# Nanobody mutations against 4a-hydroxytetrahydrobiopterin dehydratase

The target was 4a-hydroxytetrahydrobiopterin dehydratase from Pseudomonadota.

Target sequence: MADLPPEGWQLQQKPLMLTRRFNFPGYAQTRKFLDDLAVLSERDGCYPDLNFGKTHVSVTIAAAGAELSAAESDFAAAANQLAGKIE

Starting nanobody, numbered sequentially along the chain: QVQLQESGGGLVQAGGSLRLSCATSTHISSFNFMAWFRQAPGKEREFVAVLNTKEDVGDYANSVKNRFTISRDNAKNTVYLQMNSLKPEDTAVYYCAAGNNLLLLTRRGKADNWGQGTQVTVSS

A model of the two together, with the target as the first chain:
């Protein structure tokens, strides 16, 4: 049985992945989040699948192996922290 | 196998406009993202604009924001870059690119496909 995903993330099993949609008041905040995710991705070497609109970013972190790694779960938790700092 | 063909480059005066086209050999929806990059002589290739083909939403490098617009015509399998208020600094070869991971494409320049480029020259 897998550990619980970080708060707000959905755990999908087929295929194994974490997903979350982040919503923002406008494009300025949405773009800021995308920029912050880019910095996080460069730092951690983790490049999730992103879908973005003017007021949302959907993030999908697919497991590289048979289980979600600590690094993948940590990325999801770090993304939550970044979103929490957006005004 | 997928081919990207840019066109529409040329010589234009500062303050002028050009529209670049990128014709694709497959449906645009086969890619999550279509992008434009540019490379001036002696400089690294840099990100210009990206289109999210699923949401029909564009995003831009700060240097071109509010002057350039990325768009598409699905019936023609073509992506456009409308370039307004052109400056000499915009002189470069412009490349069309396609990929499926946003940040690998826009921040690492890692695309699944590249065009051959079209020259844009902006005279002062």
């Amino acid at each position: 049985m897998a550990d619980l995903p970080p708060e707000g993330w959905q755990l999908q099993q087929k295929p194994l992945m974490l997903t979350r949609r982040f919503n923002f008041p406008g494009y300025a905040q949405t773009r800021k989040f995308l920029d912050d995710l880019a910095v996080l991705s460069e730092r951690d070497g983790c490049y999730p699948d992103l879908n973005f609109g003017k007021t949302h970013v959907s993030v999908t972190i697919a497991a590289a192996g048979a289980e979600l790694s600590a690094a993948e779960s940590d990325f999801a938790a770090a993304a939550n922290q970044l979103a929490g700092k957006i005004e | 196998q997928v081919q990207l063909q840019e066109s529409g480059g040329g010589l234009v005066q500062a303050g002028g406009s050009l529209r670049l086209s990128c014709a694709t050999s497959t449906h645009i929806s086969s890619f999550n993202f279509m992008a434009w990059f540019r490379q001036a002589p002696g400089k690294e290739r840099e990100f210009v604009a990206v289109l999210n083909t699923k949401e029909d939403v564009g995003d831009y490098a700060n240097s071109v924001k509010n002057r350039f617009t990325i768009s598409r015509d699905n019936a023609k399998n073509t992506v456009y870059l409308q370039m307004n208020s052109l400056k000499p600094e915009d002189t470069a070869v412009y490349y069309c690119a396609a990929g499926n991971n946003l940040l690998l494409l826009t921040r690492r320049g890692k695309a699944d496909n590249w065009g051959q480029g079209t020259q844009v020259t902006v005279s002062s």

All structures and binding effects here were computed, and none was measured.

## 1. Lys54→Glu

Taken alone, the Lys54→Glu candidate was predicted to bind about as tightly as the starting design. The binder's Lys54, in CDR2, had made no stable contact with the target. Glutamate added a hydrogen bond to target Asn51, but this brought no clear benefit, and the mutation was not kept.

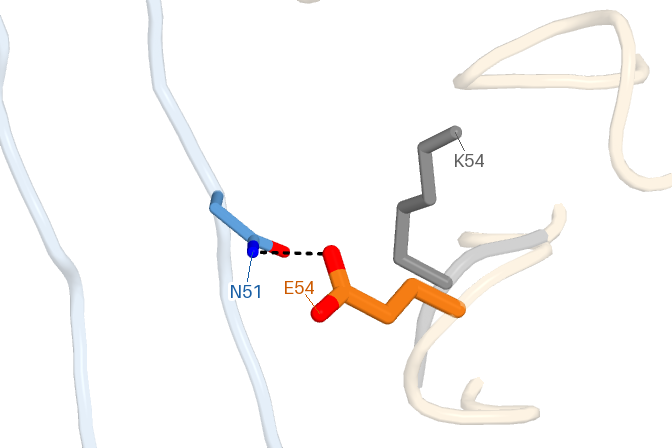
Lys54→Glu beside target Asn51, with the old side chain gray, the new one orange and target residues blue. In every panel, a dashed line is a polar contact in that particular model; the text goes by what most predictions agree on, which may be fewer bonds.

## 2. Val57→Gln

Val57→Gln gave a far looser predicted binder than the best design so far. In CDR2, Val57 had rested against target Phe52 and Gly53. With glutamine, the complex could not be modelled reliably. A compact nonpolar side chain probably suited this surface better than a long polar one.

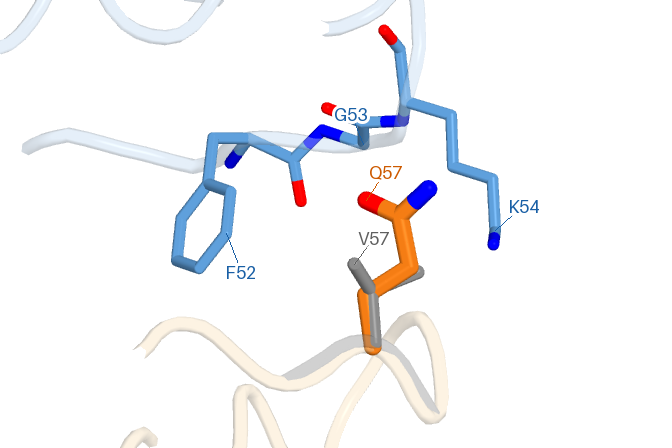
Val57→Gln laid onto the earlier design's pose, with target Phe52, Gly53 and Lys54.

## 3. Leu104→Tyr

The binder carrying Leu104→Tyr was predicted to fall far short of the best design so far. Leu104, in CDR3, had lain against target Tyr47. Aromatic rings can stack, but this candidate had no dependable binding pose, perhaps because the larger, stiffer side chain did not fit.

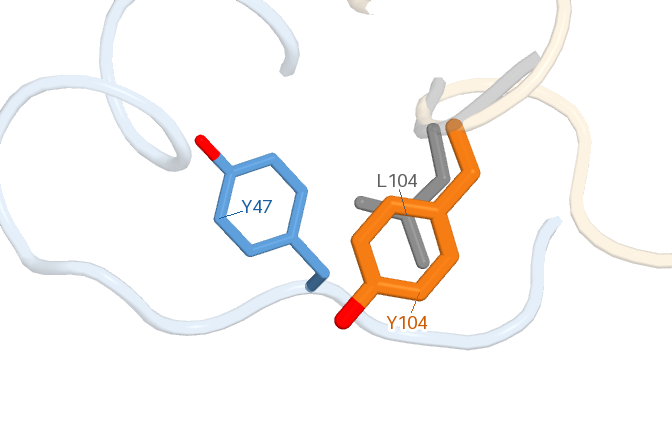
Leu104→Tyr beside target Tyr47.

## 4. Glu55→Gly

The computed outcome for Glu55→Gly, against the best design so far, was a loss. Glu55 in CDR2 had hydrogen-bonded to target Asn51, whereas glycine held no lasting contact. Losing the polar side chain was a likely cause, and glycine may also have loosened the loop.

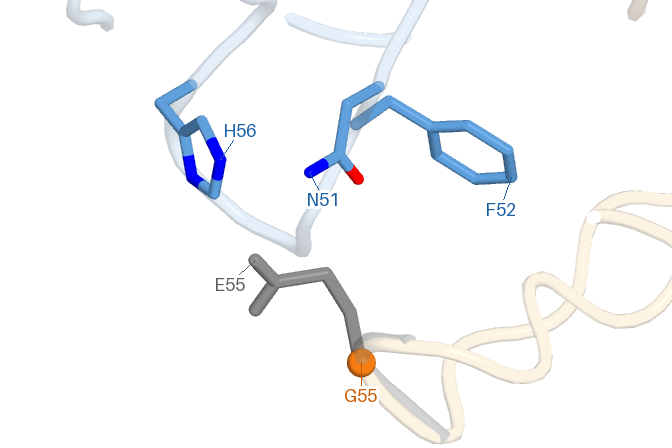
Glu55→Gly with target Asn51, Phe52 and His56.

## 5. Leu102→Phe + Arg108→Ser

Taken as a pair, Leu102→Phe + Arg108→Ser was expected to bind less tightly than the best design so far. In CDR3, Phe102 covered target Leu50 and Phe52 as leucine had, but Ser108 only grazed target Tyr47, where arginine had packed. The binder's Asn52 also lost its hydrogen bond to target Asn51, and both it and Val57 stopped packing against target Phe52. The disturbance thus reached CDR2, though neither mutation could be singled out.

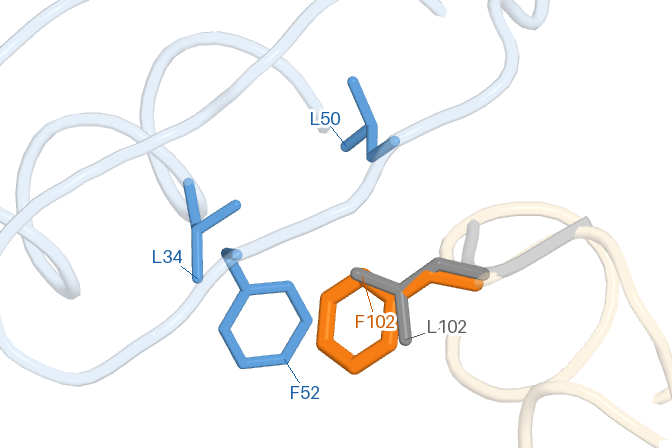
Leu102→Phe with target Leu34, Leu50 and Phe52.

## 6. Glu55→Ile

With Glu55→Ile, the resulting binder was modelled as much looser than the best design so far. Glutamate's hydrogen bond to target Asn51 disappeared, and isoleucine merely brushed target Asn51, Phe52, Gly53 and His56. Together with the glycine result, this suggested that the position needed polar reach, which hydrophobic bulk could not replace.

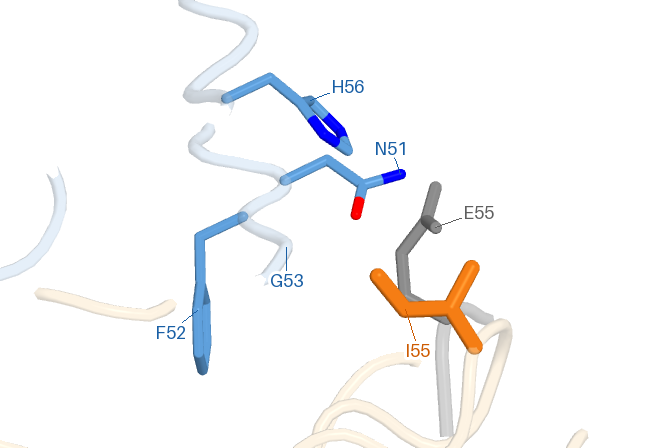
Glu55→Ile with target Asn51, Phe52, Gly53 and His56.

## 7. Asn101→Gln

The candidate carrying Asn101→Gln badly underperformed the best design so far in predicted binding. Asn101 in CDR3 had hydrogen-bonded to the backbone of target Tyr47 and Pro48. Glutamine offered the same amide on a longer side chain, yet no convincing pose emerged. These backbone bonds probably depended on asparagine's exact length.

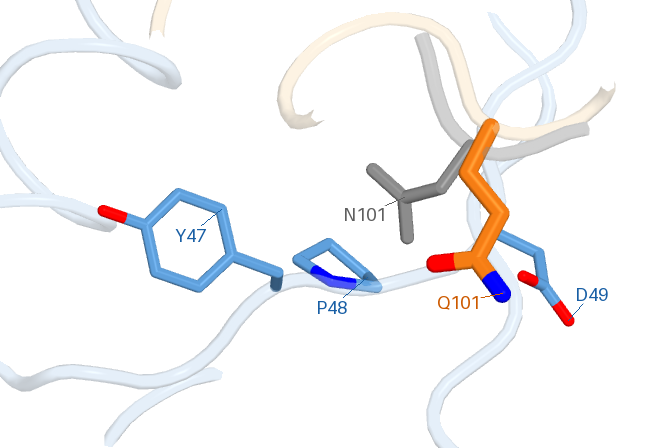
Asn101→Gln with target Tyr47, Pro48 and Asp49.

## 8. Leu103→Gly

For Leu103→Gly, the predicted outcome relative to the best design so far was a large loss. Leu103 in CDR3 had nestled among target Ala38, Tyr47 and Leu50, where a helix, a loop and a strand met. With glycine, the binder's placement became uncertain, consistent with the removal of a hydrophobic anchor.

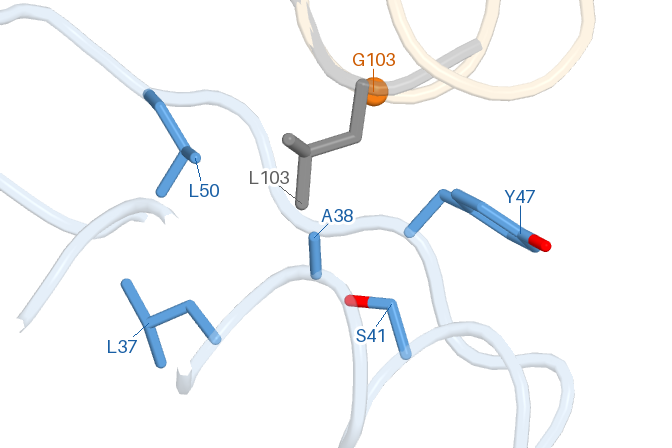
Leu103→Gly laid onto the earlier design's pose, with target Leu37, Ala38, Ser41, Tyr47 and Leu50.

## 9. Asn52→Ser

On its own, Asn52→Ser was predicted to bind more tightly than the best design so far. Serine at this CDR2 position kept asparagine's hydrogen bond to target Asn51 and its packing against target Phe52, while giving up a bond to that residue's backbone. The binder's Phe33 gained contact with target Asn51, so the smaller side chain may have let the surfaces settle closer. This candidate became the best design so far.

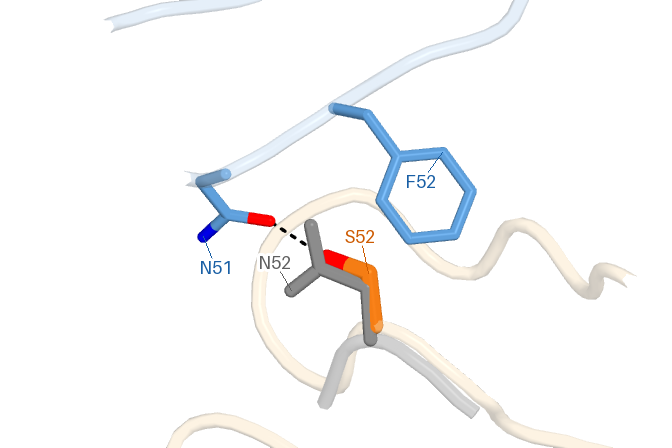
Asn52→Ser with target Asn51 and Phe52.

## 10. Phe33→Ile + Leu104→Arg

Phe33→Ile + Leu104→Arg produced a far weaker predicted binder than the best design so far. Phe33 in CDR1 had pressed against target Asn51 and Phe52, and Leu104 against target Tyr47. The candidate yielded no trustworthy pose. Losing the aromatic face or introducing a charge could each have been responsible.

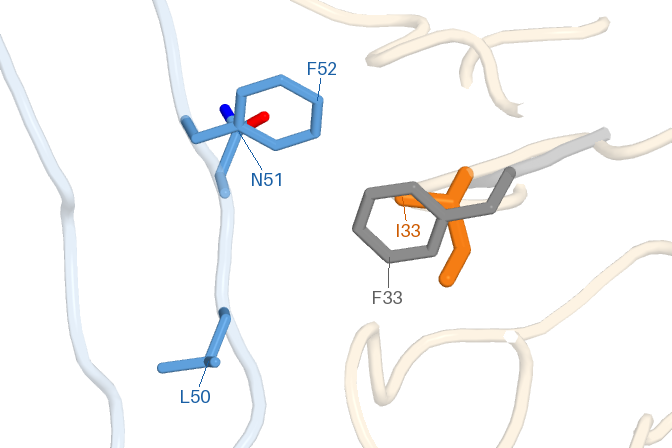
Phe33→Ile with target Leu50, Asn51 and Phe52.

## 11. Glu55→Gly + Arg108→Asn

The binder carrying Glu55→Gly + Arg108→Asn was computed to trail the best design so far by a wide margin. In the Ser52 design, Glu55 had lain along target Phe52, Gly53 and His56 and hydrogen-bonded to that histidine. Arg108 had both packed against and hydrogen-bonded to target Tyr47. Shortening both side chains left the pose unresolved, possibly because CDR2 and CDR3 lost support together.

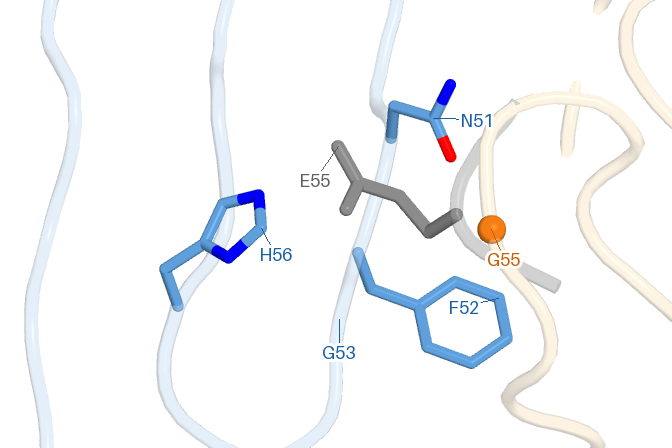
Glu55→Gly laid onto the earlier design's pose, with target Asn51, Phe52, Gly53 and His56.

## 12. Leu103→Ile + Leu104→Gln

The predicted outcome for Leu103→Ile + Leu104→Gln, against the best design so far, was a wash. Ile103 preserved leucine's contacts with target Ala38, Tyr47 and Leu50 and also reached target Ser41. Gln104 still leaned on target Tyr47. Side chains of similar size seemed tolerable here, even a polar one at 104, but the pair was not carried forward.

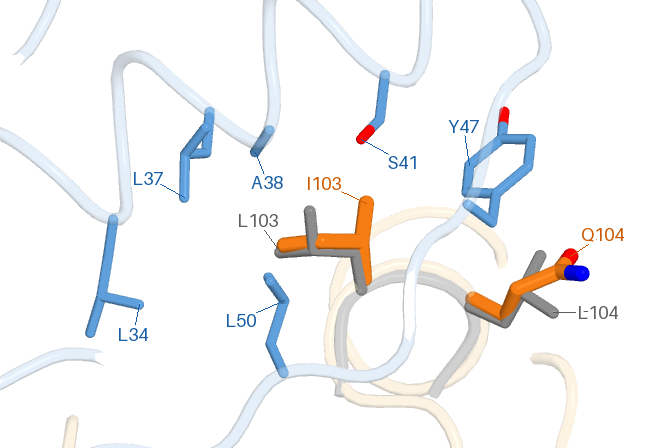
Leu103→Ile + Leu104→Gln with target Leu34, Leu37, Ala38, Ser41, Tyr47 and Leu50.

## 13. Glu55→Gly

Taken alone in the Ser52 design, Glu55→Gly was expected to bind less tightly than the best design so far. Glutamate's packing and its bond to target His56 gave way to a faint touch on target Phe52. The binder's Ser52 traded its hydrogen bond with target Asn51 for one to the target Phe52 backbone, and binder Phe33 lost contact with Asn51. The loss was milder than in candidate 11, suggesting that Arg108→Asn had added harm there.

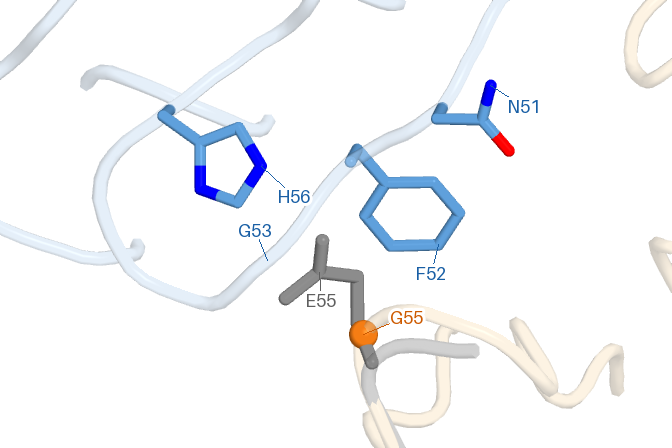
Glu55→Gly with target Asn51, Phe52, Gly53 and His56.

## 14. Lys54→Glu + Lys110→Glu

Lys54→Glu + Lys110→Glu gave a tighter predicted binder than the best design so far. The binder's Lys54 had only skimmed target Asn51, whereas Glu54 hydrogen-bonded to it. Position 110 in CDR3 made no stable target contact before or after, and binder Arg108 lost its hydrogen bond to target Tyr47.

The contacts did not fully explain the gain, since Lys54→Glu had formed the same bond without benefit in the starting design. The Ser52 background or the more negative overall charge may have mattered. Both mutations were carried forward.

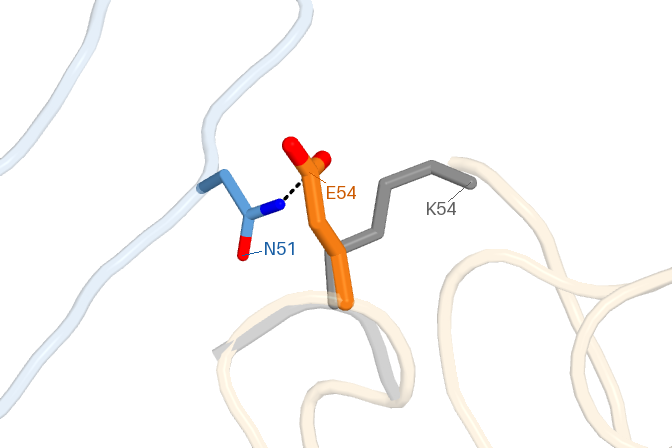
Lys54→Glu beside target Asn51.

## 15. Leu103→Phe + Leu104→Pro

The candidate carrying Leu103→Phe + Leu104→Pro fell far below the best design so far in modelled binding. The leucines had covered the patch around target Ala38, Tyr47 and Leu50, but neither replacement stayed in contact, and the binder shifted.

Binder Asn32 picked up contacts with target Asn51 and the Leu50 backbone, and binder Ser52 bonded to the target Phe52 backbone. Meanwhile, binder Phe33 stopped packing against target Asn51, as did Glu55 and Asp59 against target Phe52. The ring's bulk, proline's backbone constraint or both may have displaced CDR3.

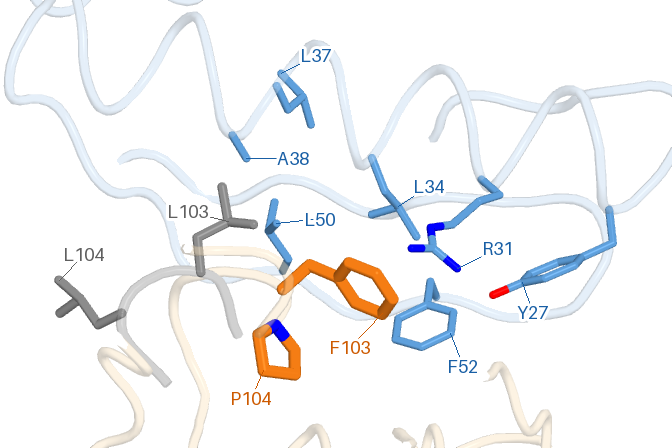
Leu103→Phe + Leu104→Pro with target Tyr27, Arg31, Leu34, Leu37, Ala38, Leu50 and Phe52.

## 16. Ser52→Leu + Glu54→Val

For Ser52→Leu + Glu54→Val, the computed outcome against the best design so far was a heavy loss. Both original side chains had hydrogen-bonded to target Asn51, and Ser52 had also sat against target Phe52. No reliable complex was obtained. Neither replacement side chain could form hydrogen bonds, and leucine may also have crowded the site, though their effects were not separated.

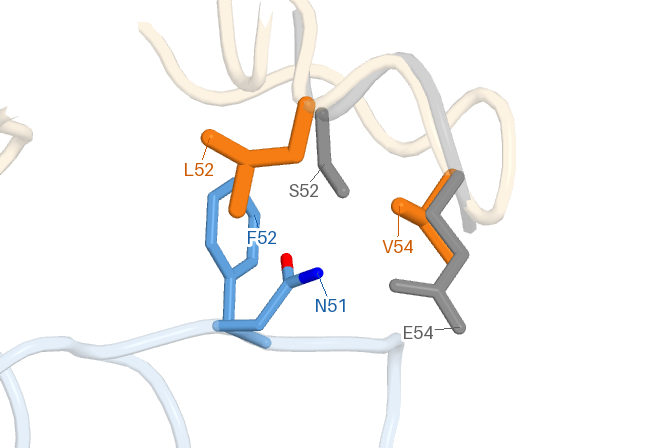
Ser52→Leu + Glu54→Val laid onto the earlier design's pose, with target Asn51 and Phe52.

## The best design and what the target favored

The best design was candidate 14, carrying Asn52→Ser + Lys54→Glu + Lys110→Glu. It was predicted to bind far better than the starting nanobody, with a confidently modelled interface.

Final sequence: QVQLQESGGGLVQAGGSLRLSCATSTHISSFNFMAWFRQAPGKEREFVAVLSTEEDVGDYANSVKNRFTISRDNAKNTVYLQMNSLKPEDTAVYYCAAGNNLLLLTRRGEADNWGQGTQVTVSS

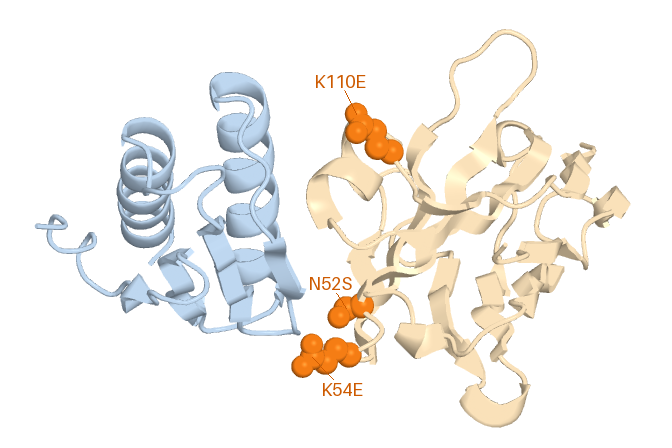
The whole final complex, with the target pale blue, the binder pale orange and side chains that differ from the start as orange spheres.

Around target Asn51, Phe52 and His56, the predictions favored polar side chains framed by nonpolar packing. Binder position 52 did best with a small serine, 55 with glutamate and 57 with compact valine, while Phe33 and Leu102 also covered target Phe52. Glutamates at 54 and 110 were favored as a pair.

Around target Ala38, Tyr47 and Leu50, the predictions favored a branched aliphatic side chain at binder position 103 and leucine at 104, with glutamine tolerated there alongside Ile103. The short amide of binder Asn101 suited the target loop's backbone, and the long Arg108 appeared useful against target Tyr47.

Salt bridges from binder Asp59 to target Arg31 and binder Arg107 to target Asp35 persisted, as did hydrogen bonds from binder Asp59 to target Tyr27 and from the framework to target Arg31. Their importance was not tested, nor was the possible repulsion between binder Lys65 and target Arg31.

The predictions argued against glycine or isoleucine at binder position 55, glutamine at 57 or 101, glycine at 103 and tyrosine at 104. They also disfavored hydrophobic replacements at 52 and 54 together, and Phe103 combined with Pro104.